The target is the DUF2218 domain-containing protein from Leeia, or one domain of it: MTIMLQSEAIVQTSEASRLLFKLCKHFARKIDVQFDERQARACFPWGGCHMQATAEDLVFRCQASSEDNLQQLQTVLQAHLELLTRKVPLTCCWSQPLDLS

The starting design is an antibody Fv, with residues numbered sequentially along each chain: VH: EVQLVESGGGLVQPGGSLRLSCAASGFKLKFWTMHWVRQAPGKGLEWVARIRAWDGNTRYADSVKGRFTISADTSKNTAYLQMNSLRAEDTAVYYCAKDDYPLMPLGLGVWGQGTLVTVSS VL: DIQMTQSPSSLSASVGDRVTITCRASQDITKDDYIDLAWYQQKPGKAPKLLIYWDNNLQSGVPSRFSGSGSGTDFTLTISSLQPEDFATYYCQQFYSYPFTFGQGTKVEIK

Predicted starting complex, target first:
Amino acid sequence: MTIMLQSEAIVQTSEASRLLFKLCKHFARKIDVQFDERQARACFPWGGCHMQATAEDLVFRCQASSEDNLQQLQTVLQAHLELLTRKVPLTCCWSQPLDLS
Amino acid sequence: EVQLVESGGGLVQPGGSLRLSCAASGFKLKFWTMHWVRQAPGKGLEWVARIRAWDGNTRYADSVKGRFTISADTSKNTAYLQMNSLRAEDTAVYYCAKDDYPLMPLGLGVWGQGTLVTVSS
Amino acid sequence: DIQMTQSPSSLSASVGDRVTITCRASQDITKDDYIDLAWYQQKPGKAPKLLIYWDNNLQSGVPSRFSGSGSGTDFTLTISSLQPEDFATYYCQQFYSYPFTFGQGTKVEIK
Repeated sequence: MTIMLQSEAIVQTSEASRLLFKLCKHFARKIDVQFDERQARACFPWGGCHMQATAEDLVFRCQASSEDNLQQLQTVLQAHLELLTRKVPLTCCWSQPLDLS
Repeated sequence: EVQLVESGGGLVQPGGSLRLSCAASGFKLKFWTMHWVRQAPGKGLEWVARIRAWDGNTRYADSVKGRFTISADTSKNTAYLQMNSLRAEDTAVYYCAKDDYPLMPLGLGVWGQGTLVTVSS
Repeated sequence: DIQMTQSPSSLSASVGDRVTITCRASQDITKDDYIDLAWYQQKPGKAPKLLIYWDNNLQSGVPSRFSGSGSGTDFTLTISSLQPEDFATYYCQQFYSYPFTFGQGTKVEIK
């Protein structure tokens, strides 16, 4: 029996492609990440994340098998985004978890 | 509110065994990486071991490999260090510490107060 | 194993002085322009306290007089205006590769 929860965040920034690339290079040290300048697929221990960069937005779409795992994945992404934007910290506003099951 | 409390230190003879506990509160251990760091009297800090609590993956310093075992019981929110075949040079204060980042160790932001282990005949 | 060498091993300074402590890694510990290094303060009988972590980020609650700098193999902790509560031993630690080694420490004493 598989439960799948999804949550999204849209972060407004003119530097979305640069931030996507920096985040993915950082995470690739420890996890499987396939990425380019516009999109990524990352496999975390707690779930998966698809990322997209447009001219104006950096979009995260996270999926996990429990609310605890989803929350941890959101925490990891937000913490690392804040680390990479420490001069003008960007924060994520996560959508309510959607049960895709 | 985030706290780590070590226990289980004491006096033990060379060749003996001892088990240290690190009780965590204010966070769920299962999502974090926990470390043991030791400090011999009057000496510097030495990293000993870490465990990723979510998958049980471990790493050890060469000086303790084969003799020490780090473990975690996520249901009790507690990490452990089993120390076997103890030697005089293992005499130290043992700290448990939490990395502030679960995926990658980037800095040990939360430390316990330490527990003293003395290995002496 | 990456060896971390701190200098000086001890120093004496007055309140208000600018203090610098260096940490040298036996190999490059920067990855993609990020520094895999942390700095700790430890007072006698107490656990270490994190001051600076990954890529010279200041830990929450640490005064802004503390800062980190450097690249490659050479790194510096700076205290811009030494205060009475800063007399302690300072350690660097690398997180580039296992084992995550510490420097031997630098003791800062009041003059």

Structures and outcomes alike are computed, not measured: each effect on binding is a judgement drawn from how favorably a structure prediction model rated the modelled interface.

The first variant combined two heavy-chain substitutions, Lys28 to Pro and Leu103 to Ile, and was predicted to destabilize the complex greatly relative to the starting design, the best design so far. Lys28 had formed a salt bridge with target Asp68, while Leu103 had packed against target Phe27, Lys30, Ile31, Phe44, Pro45 and Trp46. The variant's pose was too uncertain to read new contacts. Proline carries no charge, so it could not have kept the salt bridge, but the two effects cannot be separated.

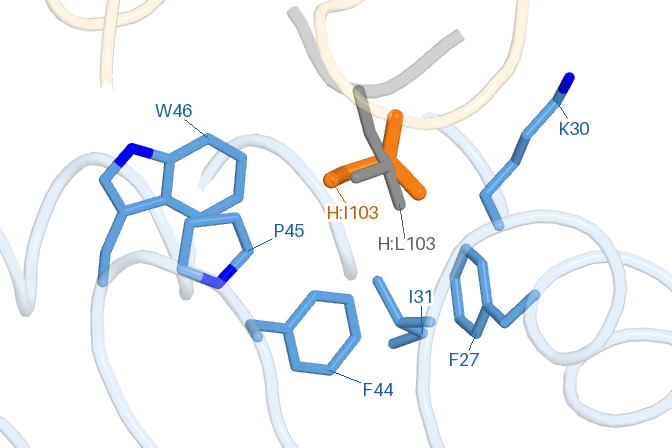
Heavy-chain Leu103 to Ile, with the old side chain in gray, the new one in orange and target Phe27, Lys30, Ile31, Phe44, Pro45 and Trp46 in blue. Dashes in these pictures mark polar contacts in a single prediction; the description keeps to bonds found in a majority of the models.

Heavy-chain Trp54 to Asp was tested alone on the starting design, and the modelled interface deteriorated sharply. Trp54 had lain against target Pro45 and Trp46. The likely reason is that aspartate, small and charged, cannot replace that broad aromatic surface, although the model gave no reliable placement for the new side chain.

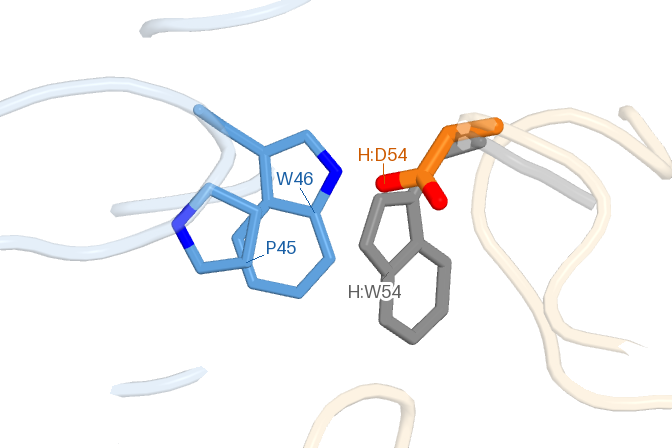
Heavy-chain Trp54 to Asp near target Pro45 and Trp46, with the variant laid onto the earlier design's pose.

With the starting design still the best so far, heavy-chain Phe31 to Tyr was predicted to weaken binding by a large margin. Phe31 had packed against target Trp46, Asp68 and Gln72. Tyrosine keeps the aromatic ring and adds a polar hydroxyl, which may have been poorly accommodated; the uncertain pose leaves this open.

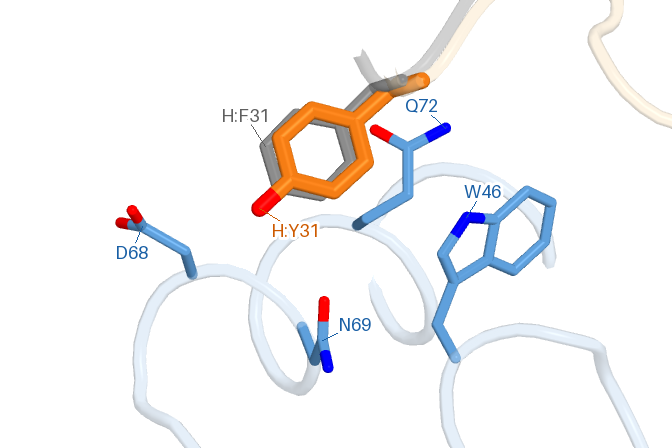
Heavy-chain Phe31 to Tyr, shown with target Trp46, Asp68, Asn69 and Gln72.

The next variant paired heavy-chain Lys30 to Gln with Phe31 to Met, and was predicted to destabilize the complex, a plain loss against the same starting design. Lys30 had formed a salt bridge with target Asp68, which neutral glutamine could not reproduce. Methionine is nonpolar but lacks the aromatic ring that Phe31 had set against Trp46, Asp68 and Gln72. Either change could have contributed, and no dependable new contacts were modelled.

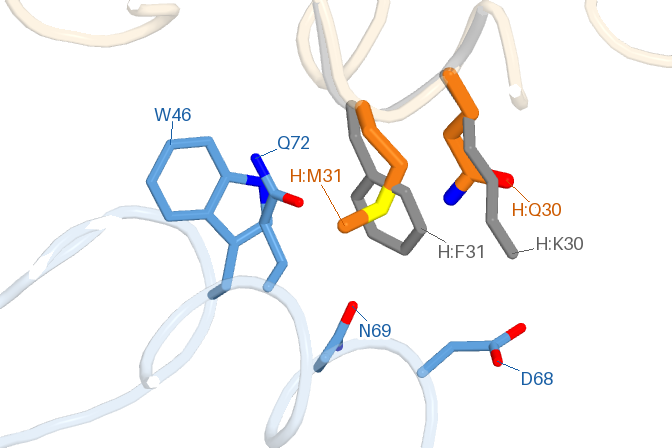
Heavy-chain Lys30 to Gln and Phe31 to Met near target Trp46, Asp68, Asn69 and Gln72, with the variant laid onto the earlier design's pose.

Three substitutions then came together on the starting design: heavy-chain Lys30 to Arg, heavy-chain Pro102 to Thr and light-chain Asn57 to Trp. Binding was predicted to be much weaker. Lys30 had paired with target Asp68, Pro102 had packed against Trp46 and Val76, and Asn57 had rested on Arg86. Arginine retains the positive charge, so charge loss at position 30 cannot explain the result. With no trustworthy pose, the cause remained unresolved.

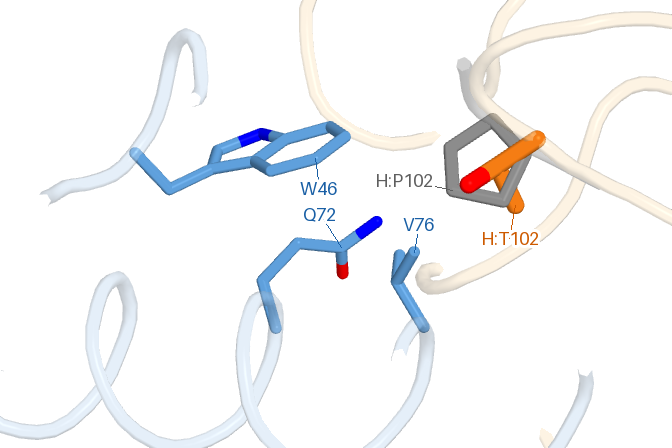
Heavy-chain Pro102 to Thr, shown with target Trp46, Gln72 and Val76.

Light-chain Lys31 to Tyr, a single substitution in the starting design, was predicted to strengthen binding greatly, and this variant became the best design so far. Lys31 had packed only against target Arg29. Tyr31 packed against Lys25, His26 and Arg29 and made a side-chain hydrogen bond to the backbone of Lys25. Exchanging a positive charge for an aromatic ring probably suited this basic patch better. Elsewhere, light-chain Asp32 gained a salt bridge with Lys22, Tyr34 reached His26, and the backbone of Asp55 hydrogen-bonded to Arg86.

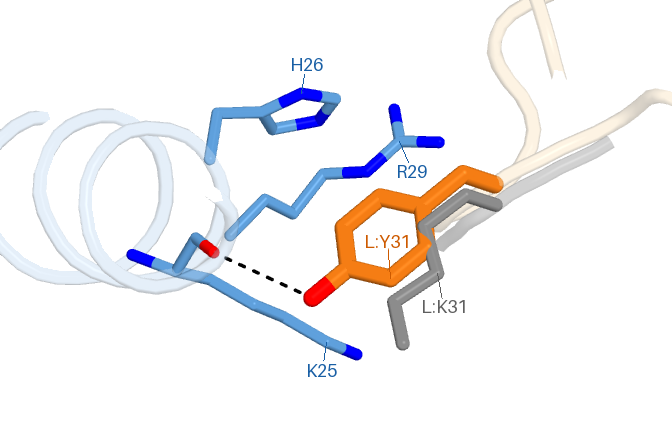
Light-chain Lys31 to Tyr, shown with target Lys25, His26 and Arg29.

Building on that variant, heavy-chain Pro102 to Ser and Met104 to Ser were introduced together. The modelled interface improved plainly, and both substitutions were carried forward. Pro102 had packed against target Val76 and Met104 against His26. Ser102 instead hydrogen-bonded to Gln72, and Ser104 to His26 and His80, while still packing against His26. Small polar side chains plausibly suited these polar neighbors, though neither serine can be credited alone. Heavy-chain Tyr101 also gained packing on His80, whereas light-chain Tyr31 and Tyr34 lost contact with His26 and the Asp55 backbone lost its bond to Arg86.

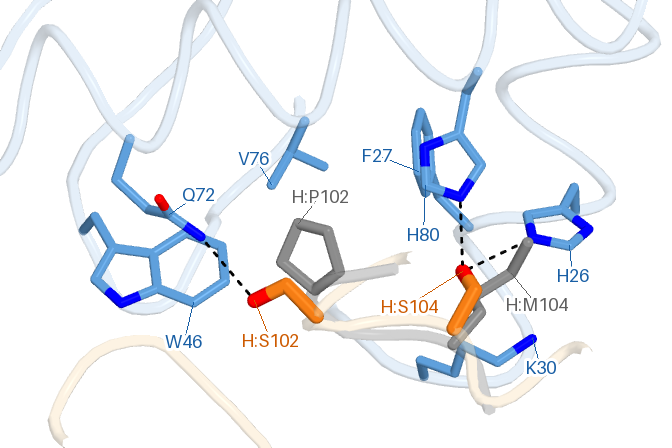
Heavy-chain Pro102 to Ser and Met104 to Ser, shown with target His26, Phe27, Lys30, Trp46, Gln72, Val76 and His80.

Heavy-chain Phe31 to Tyr returned in this new background, now with heavy-chain Leu106 to Ile, and was predicted to destabilize the complex severely. Phe31 had packed against target Trp46, Asp68, Asn69 and Gln72, with a backbone hydrogen bond to Gln72. Tyr31 packed against Pro45, Trp46 and Asn69 and hydrogen-bonded to Asn69, but the pose shifted. Leu106, previously only grazing His26 and Leu83, had no steady contact as isoleucine. The salt bridges from heavy-chain Lys28 and Lys30 to Asp68 disappeared, a plausible reason for the decline that the new hydrogen bond did not offset.

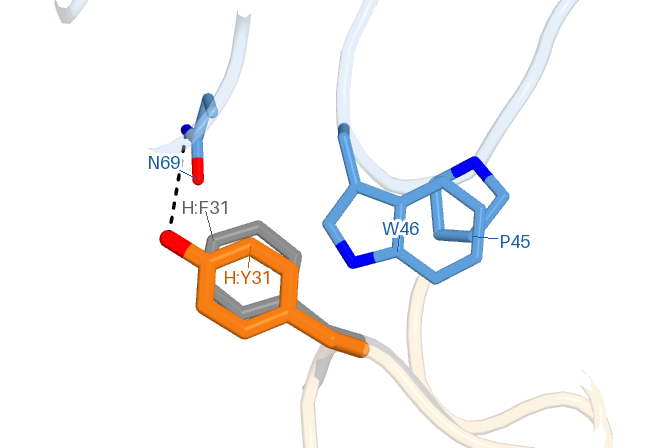
Heavy-chain Phe31 to Tyr near target Pro45, Trp46 and Asn69, with the old binder laid onto the new pose.

Another three-part variant of the best design so far carried heavy-chain Phe31 to Trp, heavy-chain Tyr101 to Phe and light-chain Tyr96 to Asp. It was predicted to bind far more weakly. Trp31 kept the packing on target Trp46, Asp68, Asn69 and Gln72 but lost the backbone hydrogen bond to Gln72. Phe101 still met Ala79 and Leu83, but no longer His80. Asp96 gained a salt bridge and a backbone hydrogen bond with Arg29, where Tyr96 had made only marginal contact. The listed contacts do not account for so large a fall.

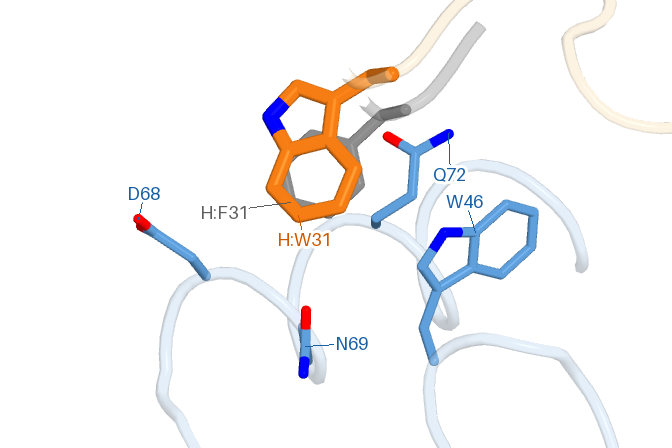
Heavy-chain Phe31 to Trp, shown with target Trp46, Asp68, Asn69 and Gln72.

Heavy-chain Ser104 to Met and light-chain Tyr31 to Lys restored two starting residues in the best design so far, and the modelled interface deteriorated greatly. Met104 packed against target His26, Arg29 and Lys30, but the serine's hydrogen bonds to His26 and His80 were gone. Lys31 kept only the Arg29 packing, losing Tyr31's contacts with Lys25. Returning a positive charge to this basic patch was probably unfavorable, but the methionine's share is unknown. Light-chain Asp32 also lost its salt bridge with Lys22.

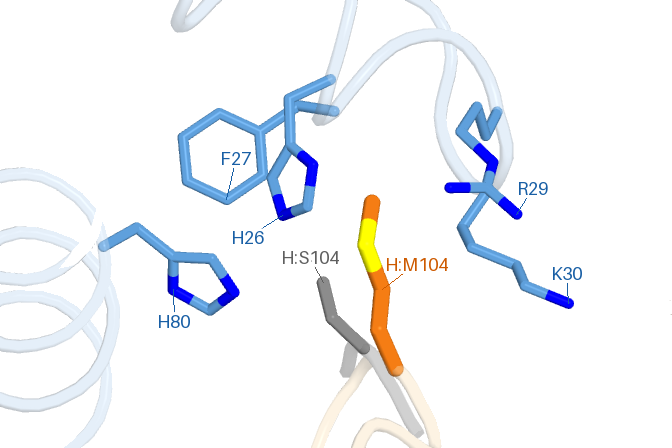
Heavy-chain Ser104 to Met, shown with target His26, Phe27, Arg29, Lys30 and His80.

The next variant joined heavy-chain Ala53 to Gly, heavy-chain Pro105 to Asp and light-chain Thr30 to Ile. It was predicted to stabilize the complex, a plain gain, and became the best design so far with all three substitutions. Pro105 had scarcely met target Lys30; Asp105 formed a salt bridge with it. Light-chain Asp33 also gained one with Lys22. Opposite charges offer a reasonable explanation, but the contributions were not isolated. Positions 53 and 30 made no steady target contact before or after.

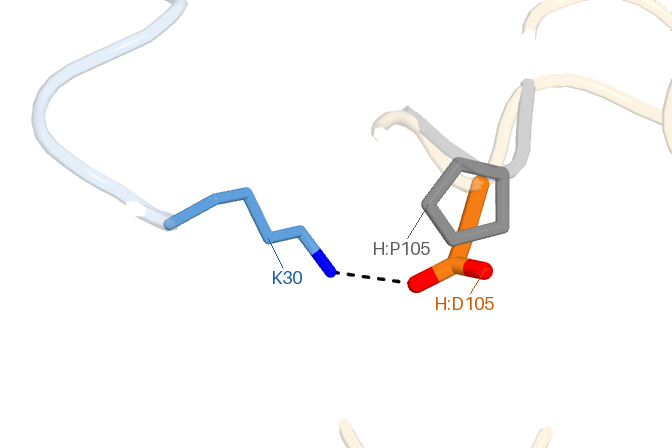
Heavy-chain Pro105 to Asp, shown with target Lys30.

On this updated design, heavy-chain Phe31 to Arg, heavy-chain Ser102 to Val and light-chain Asn57 to Ser were combined, and binding was predicted to weaken drastically. Phe31 had packed against target Trp46, Asp68 and Gln72, with its backbone hydrogen-bonded to Gln72; Ser102 had also hydrogen-bonded to Gln72, and Asn57 had touched Arg86. Valine's side chain cannot form a hydrogen bond, which may have mattered. The new arrangement was too uncertain to assign the loss.

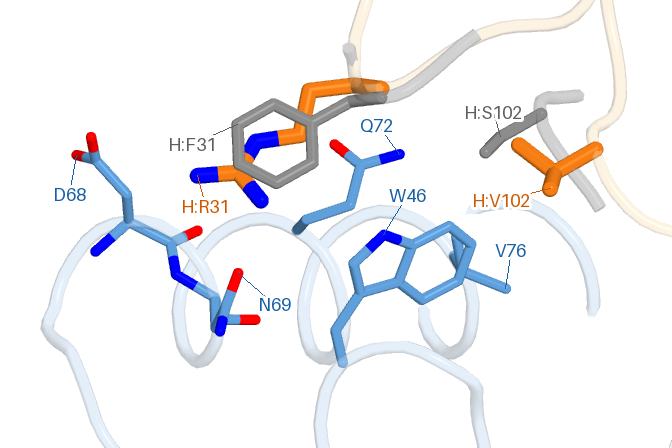
Heavy-chain Phe31 to Arg and Ser102 to Val near target Trp46, Asp68, Asn69, Gln72 and Val76, with the variant laid onto the earlier design's pose.

Heavy-chain Phe31 to Lys and Ser102 to Leu were then tried on the same best design so far, and were predicted to destabilize the complex by a wide margin. The contacts at stake were again Phe31's packing on target Trp46, Asp68 and Gln72 and Ser102's hydrogen bond to Gln72. Lysine lacks an aromatic ring and leucine a polar side-chain group, so both original roles were probably compromised. No reliable pose showed what replaced them.

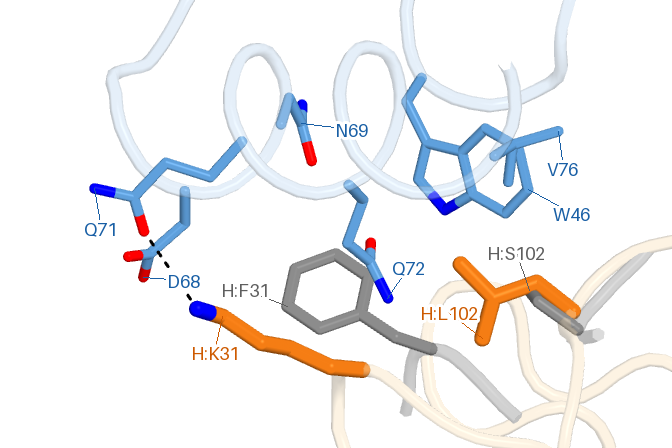
Heavy-chain Phe31 to Lys and Ser102 to Leu, shown with target Trp46, Asp68, Asn69, Gln71, Gln72 and Val76.

Heavy-chain Leu103 to Gln accompanied light-chain Tyr31 to Gly, and the modelled interface worsened dramatically against the best design so far. Leu103 had packed against target Phe27, Lys30, Ile31, Phe44 and Pro45; Gln103 made only slight contact with Thr75 and Ala79. Gly31 lost the hydrogen bond to the Lys25 backbone and most contact with Arg29. Removing two substantial side-chain contacts likely contributed, alongside a shifted pose that cost the heavy-chain Lys28 salt bridge with Asp68.

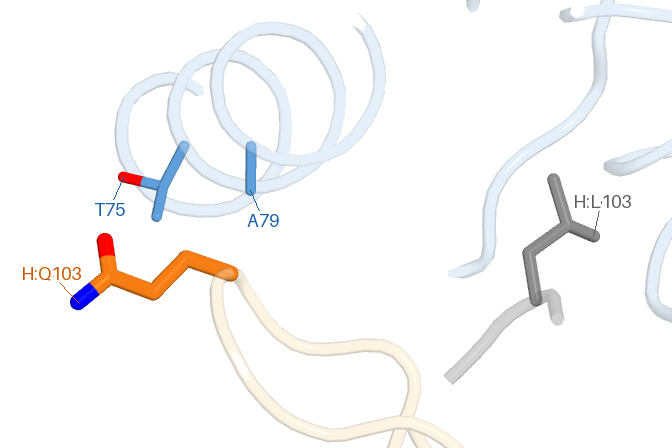
Heavy-chain Leu103 to Gln near target Thr75 and Ala79, with the old binder laid onto the new pose.

Heavy-chain Tyr101 to Leu and light-chain Tyr34 to His left predicted binding essentially unchanged, so the best design so far was retained. Leu101 preserved packing on target Ala79, His80 and Leu83, suggesting that a nonpolar side chain could serve there. His34 packed against and hydrogen-bonded to Lys22 but lost Leu84. Light-chain Asn57 gained Leu83, while Asp33 and Asp55 lost their salt bridges with Lys22 and Arg86.

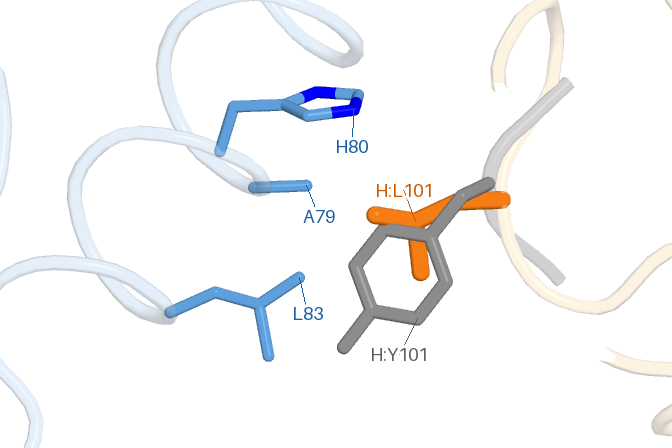
Heavy-chain Tyr101 to Leu, shown with target Ala79, His80 and Leu83.

Light-chain Tyr53 to Pro, alone on that retained design, was predicted to weaken binding severely. Tyr53 had packed against target Leu83; Pro53 made no steady contact, and heavy-chain Tyr101 lost His80. Loss of the large aromatic side chain is a likely factor, though these few contacts seem insufficient to explain the full drop.

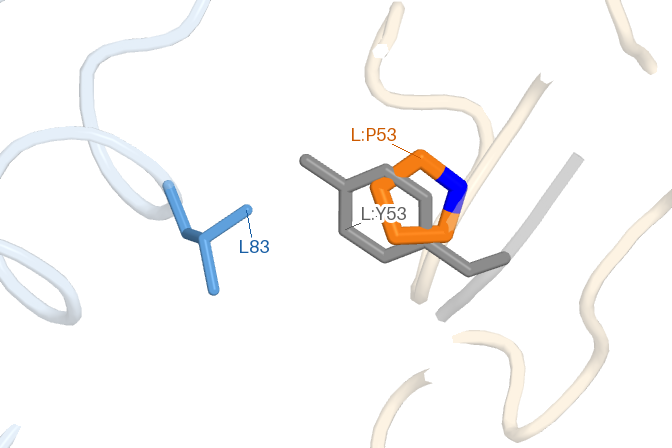
Light-chain Tyr53 to Pro, shown with target Leu83.

Three light-chain substitutions, Tyr31 to His, Asp33 to Thr and Trp54 to Met, were predicted together to destabilize the complex, a plain setback against the best design so far. His31 packed against and hydrogen-bonded to target Arg29 but lost the Lys25 backbone. Thr33 lost the salt bridge with Lys22, and Met54 kept Leu83 but not His26 or Leu84. Asp32 also lost its contacts with Lys22 and Lys25. Reduced charge pairing with the target's lysines probably contributed, without isolating any one substitution.

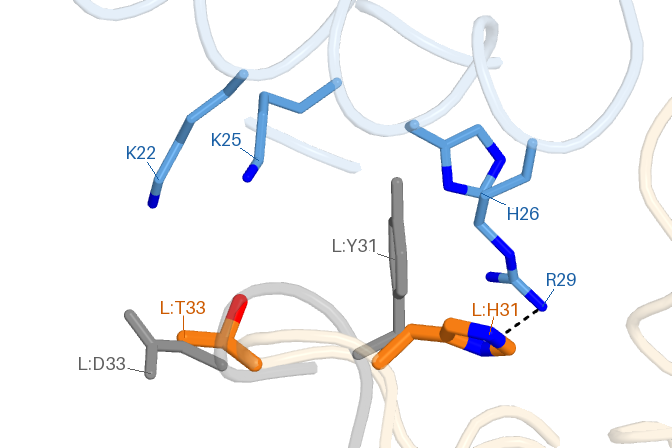
Light-chain Tyr31 to His and Asp33 to Thr, shown with target Lys22, Lys25, His26 and Arg29.

The overall best was therefore the variant that added heavy-chain Ala53 to Gly and Pro105 to Asp and light-chain Thr30 to Ile to the earlier light-chain Tyr31 and heavy-chain Ser102 and Ser104. It was predicted to bind far more strongly than the starting design: VH: EVQLVESGGGLVQPGGSLRLSCAASGFKLKFWTMHWVRQAPGKGLEWVARIRGWDGNTRYADSVKGRFTISADTSKNTAYLQMNSLRAEDTAVYYCAKDDYSLSDLGLGVWGQGTLVTVSS VL: DIQMTQSPSSLSASVGDRVTITCRASQDIIYDDYIDLAWYQQKPGKAPKLLIYWDNNLQSGVPSRFSGSGSGTDFTLTISSLQPEDFATYYCQQFYSYPFTFGQGTKVEIK

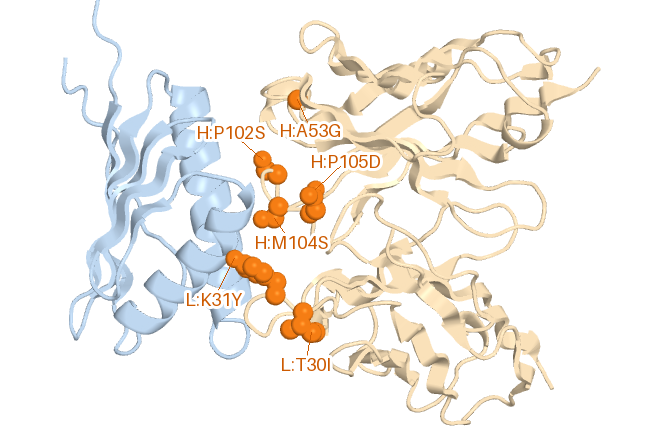
The whole final complex, with the target in pale blue, the binder in pale orange and side chains that differ from the start as orange spheres.

For this target, the predictions favored a nonpolar and aromatic heavy-chain core flanked by acidic and aromatic light-chain contacts. Phe31 was the most consistently supported heavy-chain choice: Tyr failed alone, and Met, Trp, Arg and Lys all accompanied losses in combinations. Trp54 was favored over Asp against Pro45 and Trp46. Leu103 filled a largely nonpolar pocket, and neither Ile nor Gln accompanied a gain, although both were tested with other changes. Position 101 appeared more tolerant, provided that nonpolar packing remained.

Near Gln72, His26 and His80, serines at heavy-chain positions 102 and 104 were favored as a pair. Around the basic patch of Lys22, Lys25, Arg29, Lys30 and Arg86, the predictions favored Tyr31 and acids at positions 32, 33, 36 and 55 in the light chain, with Asp105 in the heavy chain. The support for Tyr31 over Lys was direct; that for most of the acids came from modelled contacts or combined substitutions. Light-chain Tyr53 was favored over Pro, and Trp54 offered broad packing on His26, Leu83 and Leu84. The main things to avoid were replacing Phe31, putting a charge in place of heavy-chain Trp54, and restoring lysine at light-chain position 31. A new contact alone was no assurance of a better predicted interface.